Q: The target is U-box domain-containing protein 25-like from Nelumbo nucifera, possibly just one domain of it: MAADAGVAALPARLSALHLLERSLVPNPLADGSRDPIYPSSVMSVVVGFLKDPAGTKPATKVLLALCLVQCKRNVAVEAGAVAEVVETVAELEGSAADQALAALELLCTILEGATELRAHAFAVPMLLEMVTKMAGRGKEHGISVMVVIFGGGGSARGG

The starting design is a 63-residue minibinder: MSEEEERRREERIRELLIKFIKKGIEIVKERIASLKDPEEDKKDRKRAEKILKRLEEELKKLQ

Here is the predicted structure of the unmutated complex.
Amino acid sequence: MAADAGVAALPARLSALHLLERSLVPNPLADGSRDPIYPSSVMSVVVGFLKDPAGTKPATKVLLALCLVQCKRNVAVEAGAVAEVVETVAELEGSAADQALAALELLCTILEGATELRAHAFAVPMLLEMVTKMAGRGKEHGISVMVVIFGGGGSARGG
Amino acid sequence: MSEEEERRREERIRELLIKFIKKGIEIVKERIASLKDPEEDKKDRKRAEKILKRLEEELKKLQ
């Protein structure tokens, strides 16, 4: 009974996620003047919670807050955030859906993130279906994702 | 001023959404056409057809 295996139970891991939410959401990471204090292993935990209904909403908020910092976007893409957000977002509503699409927009600023989204069999049709039901900022985020996916590069040929 | 800007922004969003939904419909139709095995692909076909129907409904509402 005294052995501590080092494996956090779901309630403890969820509590840690809520602590991250409380620390990052009201205090966004500053550009230039402050280093991010969250190691890359934190990103893996956050991304892992996207697929867990008990943690999806706080994980989405934390993911968005981390992705405001450009170097963290690469870490999130490498942790599999694009696929997880796409597969989770259809089940989200309200501000959680808005925040998920905002995070996805930021992830798409990374070449490999946009490439992964283009390669996903149903991501674009699913996102469009969702975006049509949304209003405000979430809809705008979804449209921006589509502009990146379908726009790609600058115009190559002129008349 | 800012009311006019918001109206123009909403109209631009609607026009972009119409364009992208048409592209999404094409993507889904191409996906459906690529599904060759009725038994093995049954789940993907059902999912794709549901998405297609929803996108066509949303396009109709926007136009």

A: All structures and effects here come from comparing computed predictions, and none is measured.

Q: Can I order the binder with I21L+I51L without worrying about losing binding?

A: Yes, binding is predicted to improve. On the binder's second helix, I51 rests only on target P125, whereas L51 also reaches F122 and M126. On the first helix, I21 lies against target T132, while L21 just grazes L128 and T132. Elsewhere, binder E58 gains a contact, and L16, I27 and L55 each lose some packing. Leucine branches farther from the backbone than isoleucine, which may help position 51 cover that nonpolar patch, though neither replacement is tested alone. This becomes the best design so far.

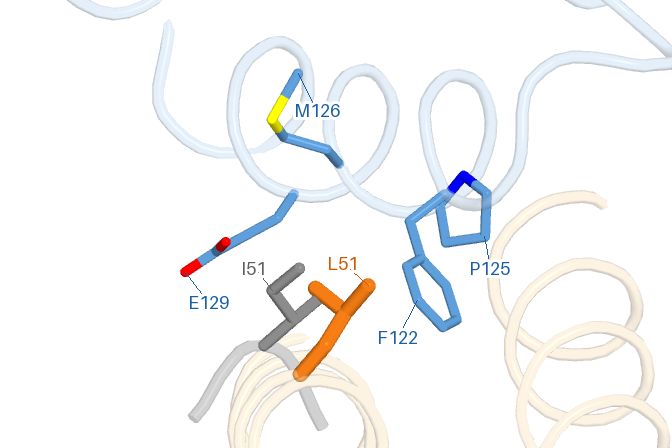
I51L beside target F122, P125, M126 and E129, with the old side chain gray, the new one orange and target residues blue. Each close-up shows one of several predicted models, with close polar atoms joined by dashes; the description keeps to bonds found in a majority of the models.

Q: Comment on whether R54P+L55T favours or disfavours binding.

A: It strongly disfavours predicted binding, leaving no reliable model of the complex. Binder R54 forms a salt bridge with target E129, and L55 sits against P125 and E129. Proline removes the charge and tends to break helices, while threonine offers less nonpolar surface. Either could be responsible.

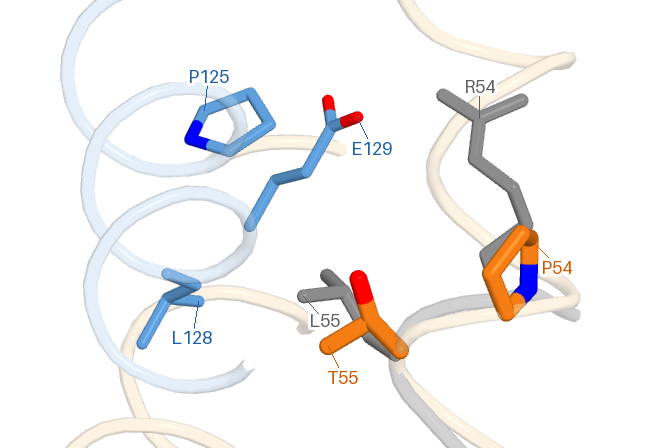
R54P+L55T near target P125, L128 and E129.

Q: What verdict would you give L17F?

A: Unfavourable; predicted binding falls sharply, and the binder's placement becomes uncertain. L17, on the first helix, lies against target I143. Phenylalanine is also hydrophobic, so its larger, rigid ring may simply be the wrong shape.

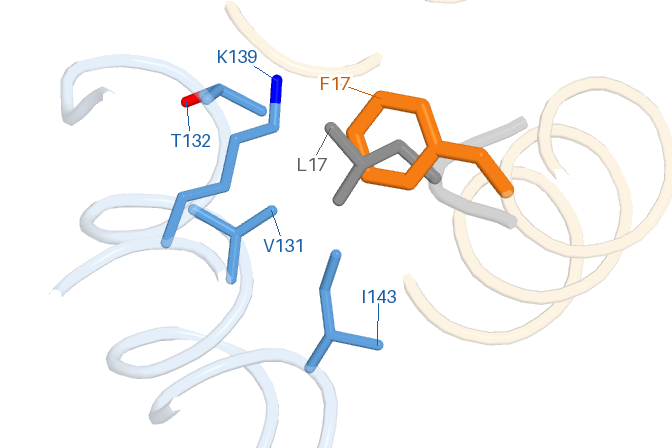
L17F among target V131, T132, K139 and I143.

Q: Is this binder improved by L17M+E58L?

A: It appears not; predicted binding is far worse, with no dependable pose. Methionine puts a more flexible chain where leucine meets target I143. Leucine at 58 removes an acid lying against target T132 and the positively charged K133. Position 17 may need leucine's shape, but the two effects cannot be separated.

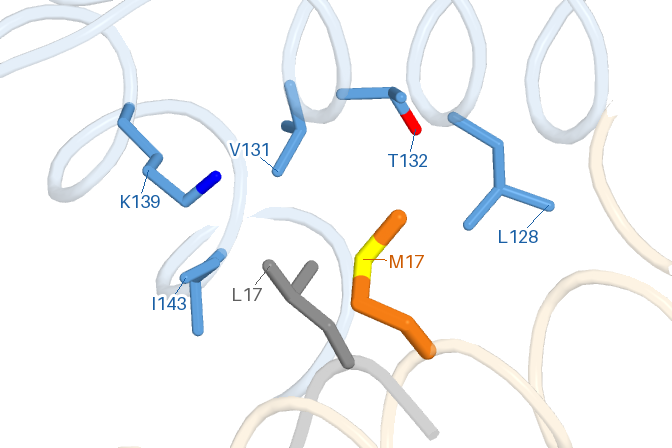
L17M among target L128, V131, T132, K139 and I143.

Q: Is the R54K variant predicted to be the better binder here?

A: No, it is predicted to be far worse, without a convincing complex. Lysine keeps the positive charge but is shorter than arginine and offers fewer hydrogen bonds. In this design, R54 is the binder's only salt-bridge partner for target E129, so that difference may matter.

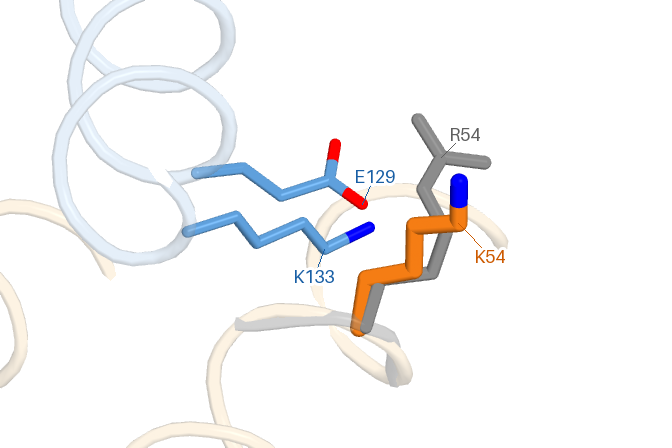
R54K laid onto the earlier design's pose, near target E129 and K133.

Q: Would K50R likely compromise the binder's hold on the target?

A: Unlikely; the hold is predicted to tighten. Binder K50 has no steady target contact, whereas R50, a helical turn from R54, forms its own salt bridge with target E129. Arginine's longer reach plausibly allows this. Binder R47 also gains a salt bridge with target E87, and I27 and L55 regain contact with target V124 and L128, although E58 loses K133. K50R joins I21L+I51L in the best design so far.

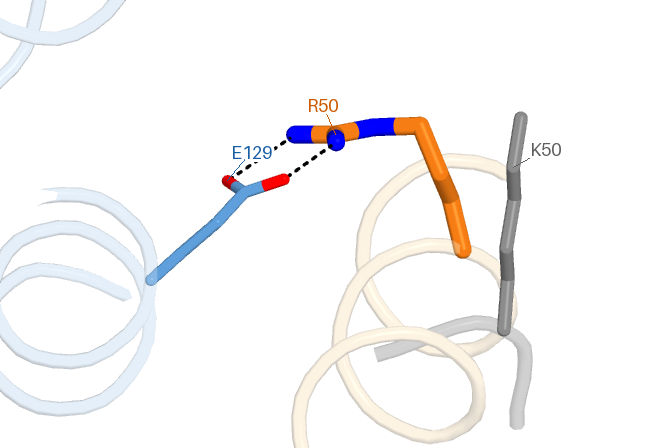
K50R beside target E129.

Q: Can I order L51K without worrying about losing binding?

A: No, binding is expected to drop steeply, and no trustworthy pose emerges. Binder L51 now nestles among target F122, P125, M126 and E129. Despite the nearby acid, this patch is mostly nonpolar, and burying a charge there is probably costly.

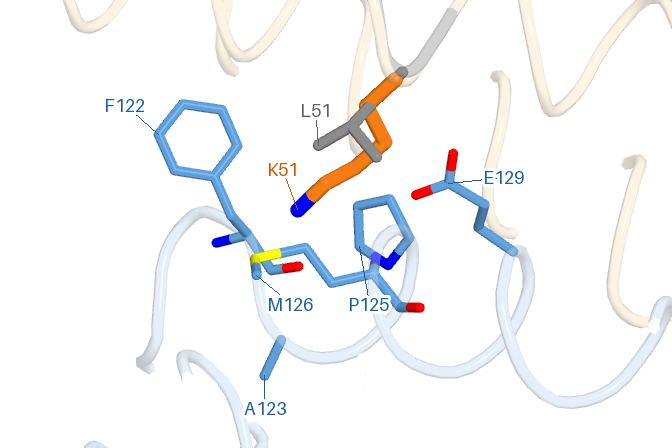
L51K laid onto the earlier design's pose, near target F122, P125, M126 and E129.

Q: Does R31F+D44V favour or disfavour binding?

A: It heavily disfavours predicted binding, and the arrangement of the complex is unresolved. R31, on the binder's first helix, touches target A121 and F122, while D44, on the second, also touches F122. Nonpolar replacements might seem to suit these neighbours, but a rigid ring could crowd them, and valine is a poor helix former. The contacts do not settle the cause.

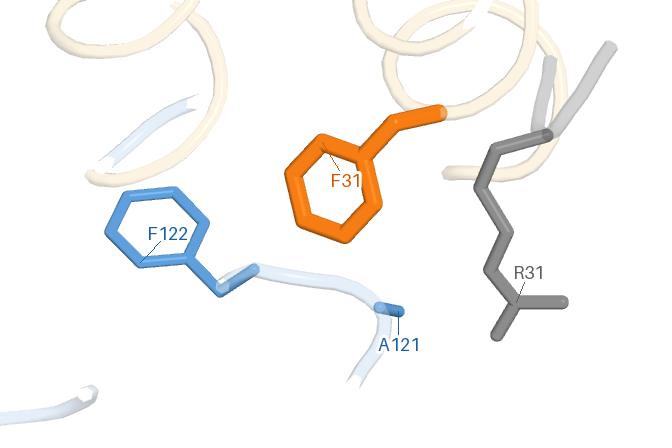
R31F beside target A121 and F122.

Q: What is your verdict on L21G?

A: Unfavourable; predicted binding goes far down, with no well-defined pose. Binder L21 now lies against target L128 and T132. Glycine removes that side chain and makes the helix more flexible, so both packing and fold may suffer.

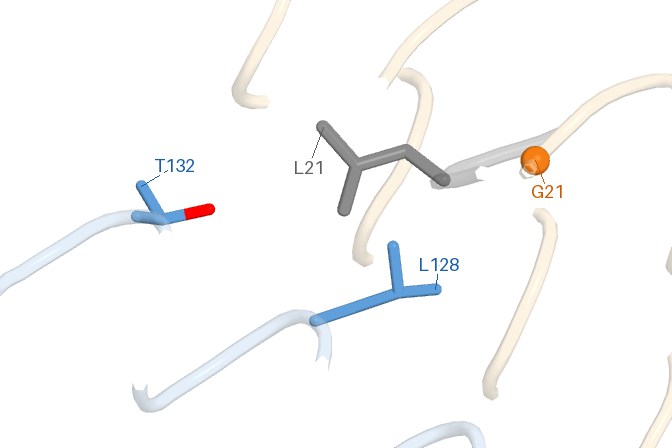
L21G beside target L128 and T132.

Q: Is the binder improved by R50M+L51R?

A: It appears not; modelled binding worsens greatly, and the binder has no reliable placement. Methionine cannot keep R50's salt bridge with target E129, and arginine at 51 brings a charge onto target F122, P125 and M126. This echoes L51K, though either replacement could do the damage.

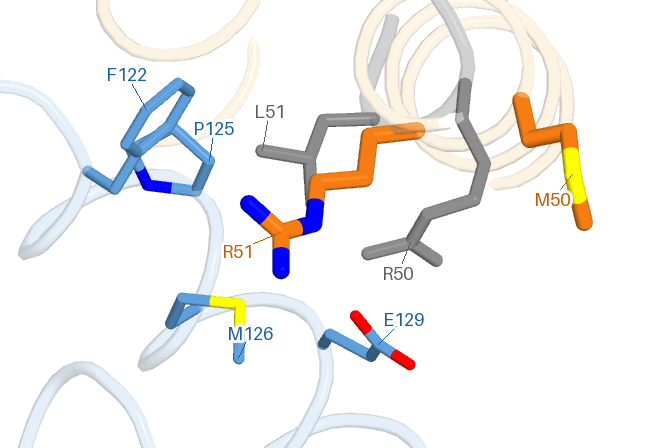
R50M+L51R near target F122, P125, M126 and E129.

Q: Is D44Y+R47E predicted to give the better binder?

A: No, a far worse one, with no credible complex. Binder R47 pairs with target E87 and lies against F122, so glutamate would turn attraction into repulsion. Tyrosine at 44 also adds bulk beside F122, and its share of the loss is unknown.

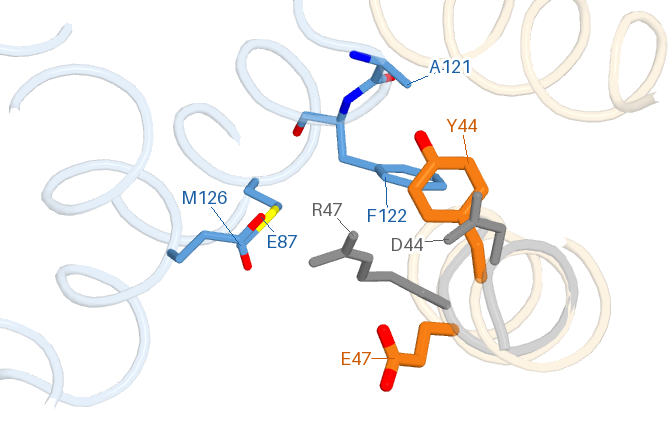
D44Y+R47E laid onto the earlier design's pose, near target E87, A121, F122 and M126.

Q: Would R54Q likely compromise the hold?

A: Yes, severely in the prediction, which yields no dependable pose. Glutamine can form hydrogen bonds but cannot keep R54's salt bridge with target E129. Even with binder R50 present, position 54 seems to need a positive charge.

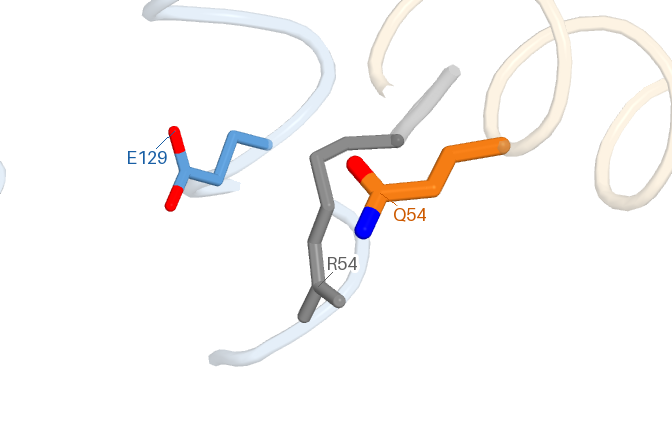
R54Q beside target E129.

Q: Can I order R47S without worrying about losing binding?

A: No, predicted binding drops sharply, and the pose becomes uncertain. Serine is too short and uncharged to replace arginine's packing against target F122 or its salt bridge with E87. As a lone replacement, it suggests that binder R47 matters in its own right.

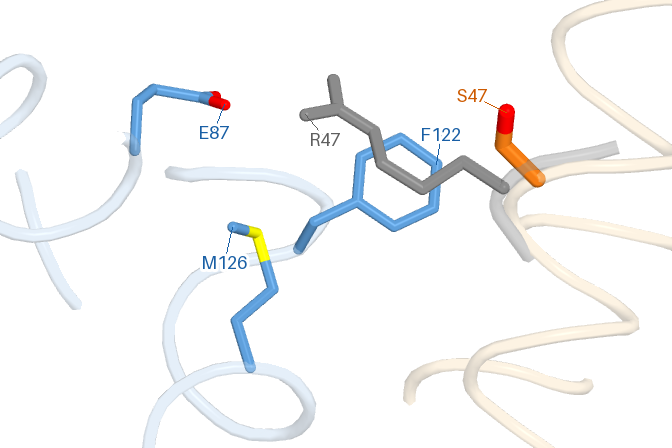
R47S laid onto the earlier design's pose, near target E87, F122 and M126.

Q: Comment on whether R31L+R54K favours or disfavours binding.

A: It favours binding in the prediction. Binder L31 keeps arginine's contacts with target A121 and F122, and an uncharged, aliphatic side chain plausibly suits them. K54 still touches target E129 but forms no salt bridge, and binder L55 loses contact with E129.

R54K alone is predicted to be far worse in the earlier design lacking R50. Here R50 may supply the bridge while lysine, unlike glutamine, keeps a positive charge nearby. R31L could also be compensating, so neither replacement gets sole credit. Both are carried into the best design so far.

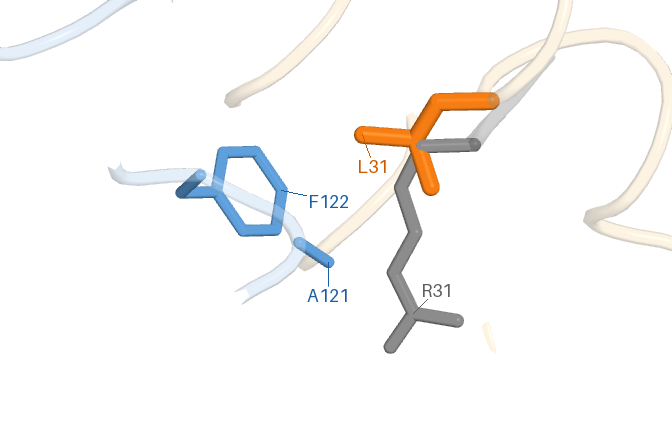
R31L beside target A121 and F122.

Q: What verdict would you give R8S+K23I?

A: Unfavourable; predicted binding goes down. Binder position 8 has no steady target contact with either residue, and I23 rests on target F150 just as K23 does. The contacts do not explain the loss.

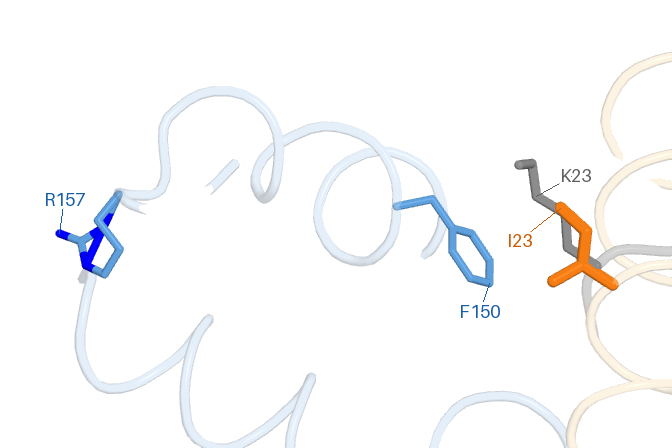
K23I near target F150 and R157.

Q: Is this binder improved by F20L+L55Y?

A: It appears not; predicted binding is much worse, with no reliable complex. Binder F20 spreads across target I143, M146, V147 and F150, a hydrophobic surface that leucine would probably cover less fully. Tyrosine puts a bulky ring where binder L55 meets target P125 and L128. Either change could spoil the fit.

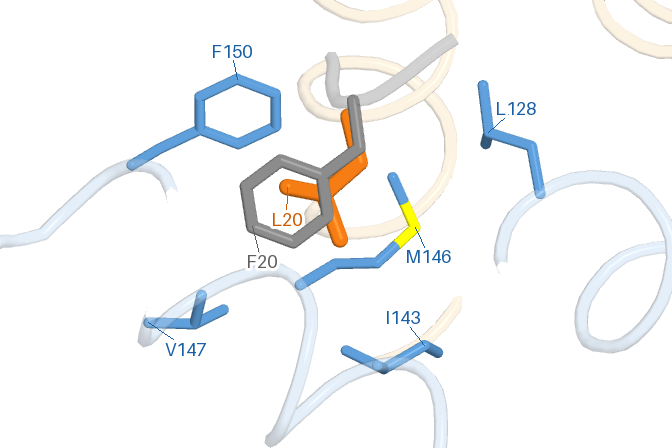
F20L among target L128, I143, M146, V147 and F150.

Q: Is the A48W+L55Y variant predicted to be the better binder?

A: No, it is predicted to be far worse, and its placement is unresolved. Binder A48 sits against target F122, where tryptophan may find little room. L55Y, facing target P125 and L128, appears in both this design and the previous one, which makes it suspect, but it is never tested alone.

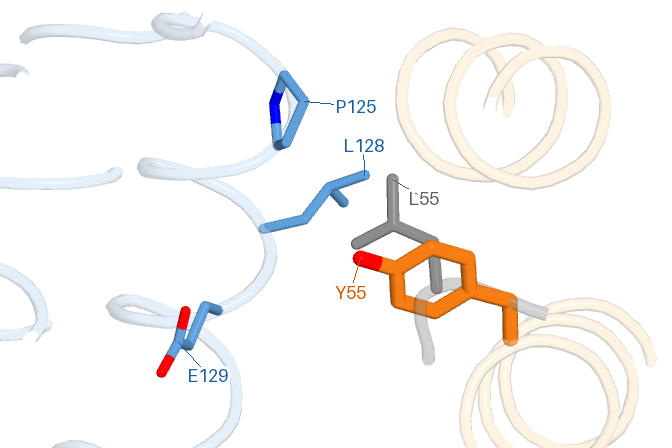
L55Y near target P125, L128 and E129.

Q: Which design is best overall?

A: The one carrying I21L+R31L+K50R+I51L+R54K, which has a confidently modelled interface and is predicted to bind far better than the start.

Its sequence is: MSEEEERRREERIRELLIKFLKKGIEIVKELIASLKDPEEDKKDRKRAERLLKKLEEELKKLQ

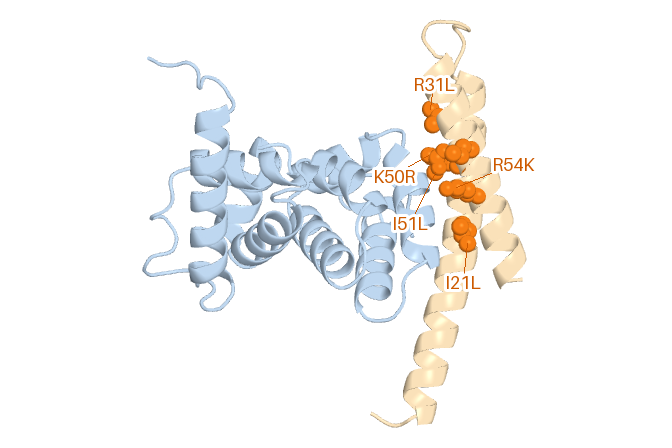
The final complex, with the target pale blue, the binder pale orange and side chains that differ from the start as orange spheres.

Q: What does this target want from a binder?

A: The predictions favour two helices presenting a closely fitted nonpolar face, edged with positive charges. On the binder's first helix, they favour L17 against target T132 and I143, aromatic F20 over I143, M146, V147 and F150, L21 against L128 and T132, and L31 beside A121 and F122. On the second, they favour small A48 against target F122, L51 across F122, P125 and M126, and L55 on P125 and L128. The evidence for F20, L31, A48 and L55 comes only from paired replacements.

For charge, they favour binder R47 paired with target E87, and R50 paired with E129, backed by a positive residue at 54. Lysine serves there only alongside R50 and L31. Binder R9 also pairs with target E140, though it is never varied.

The predictions argue against a charge at binder position 51, an aromatic ring at 17, glycine at 21, and losing the positive charge at 47 or 54. Less certainly, they discourage proline within a helix and bulky rings at 31, 44, 48 or 55.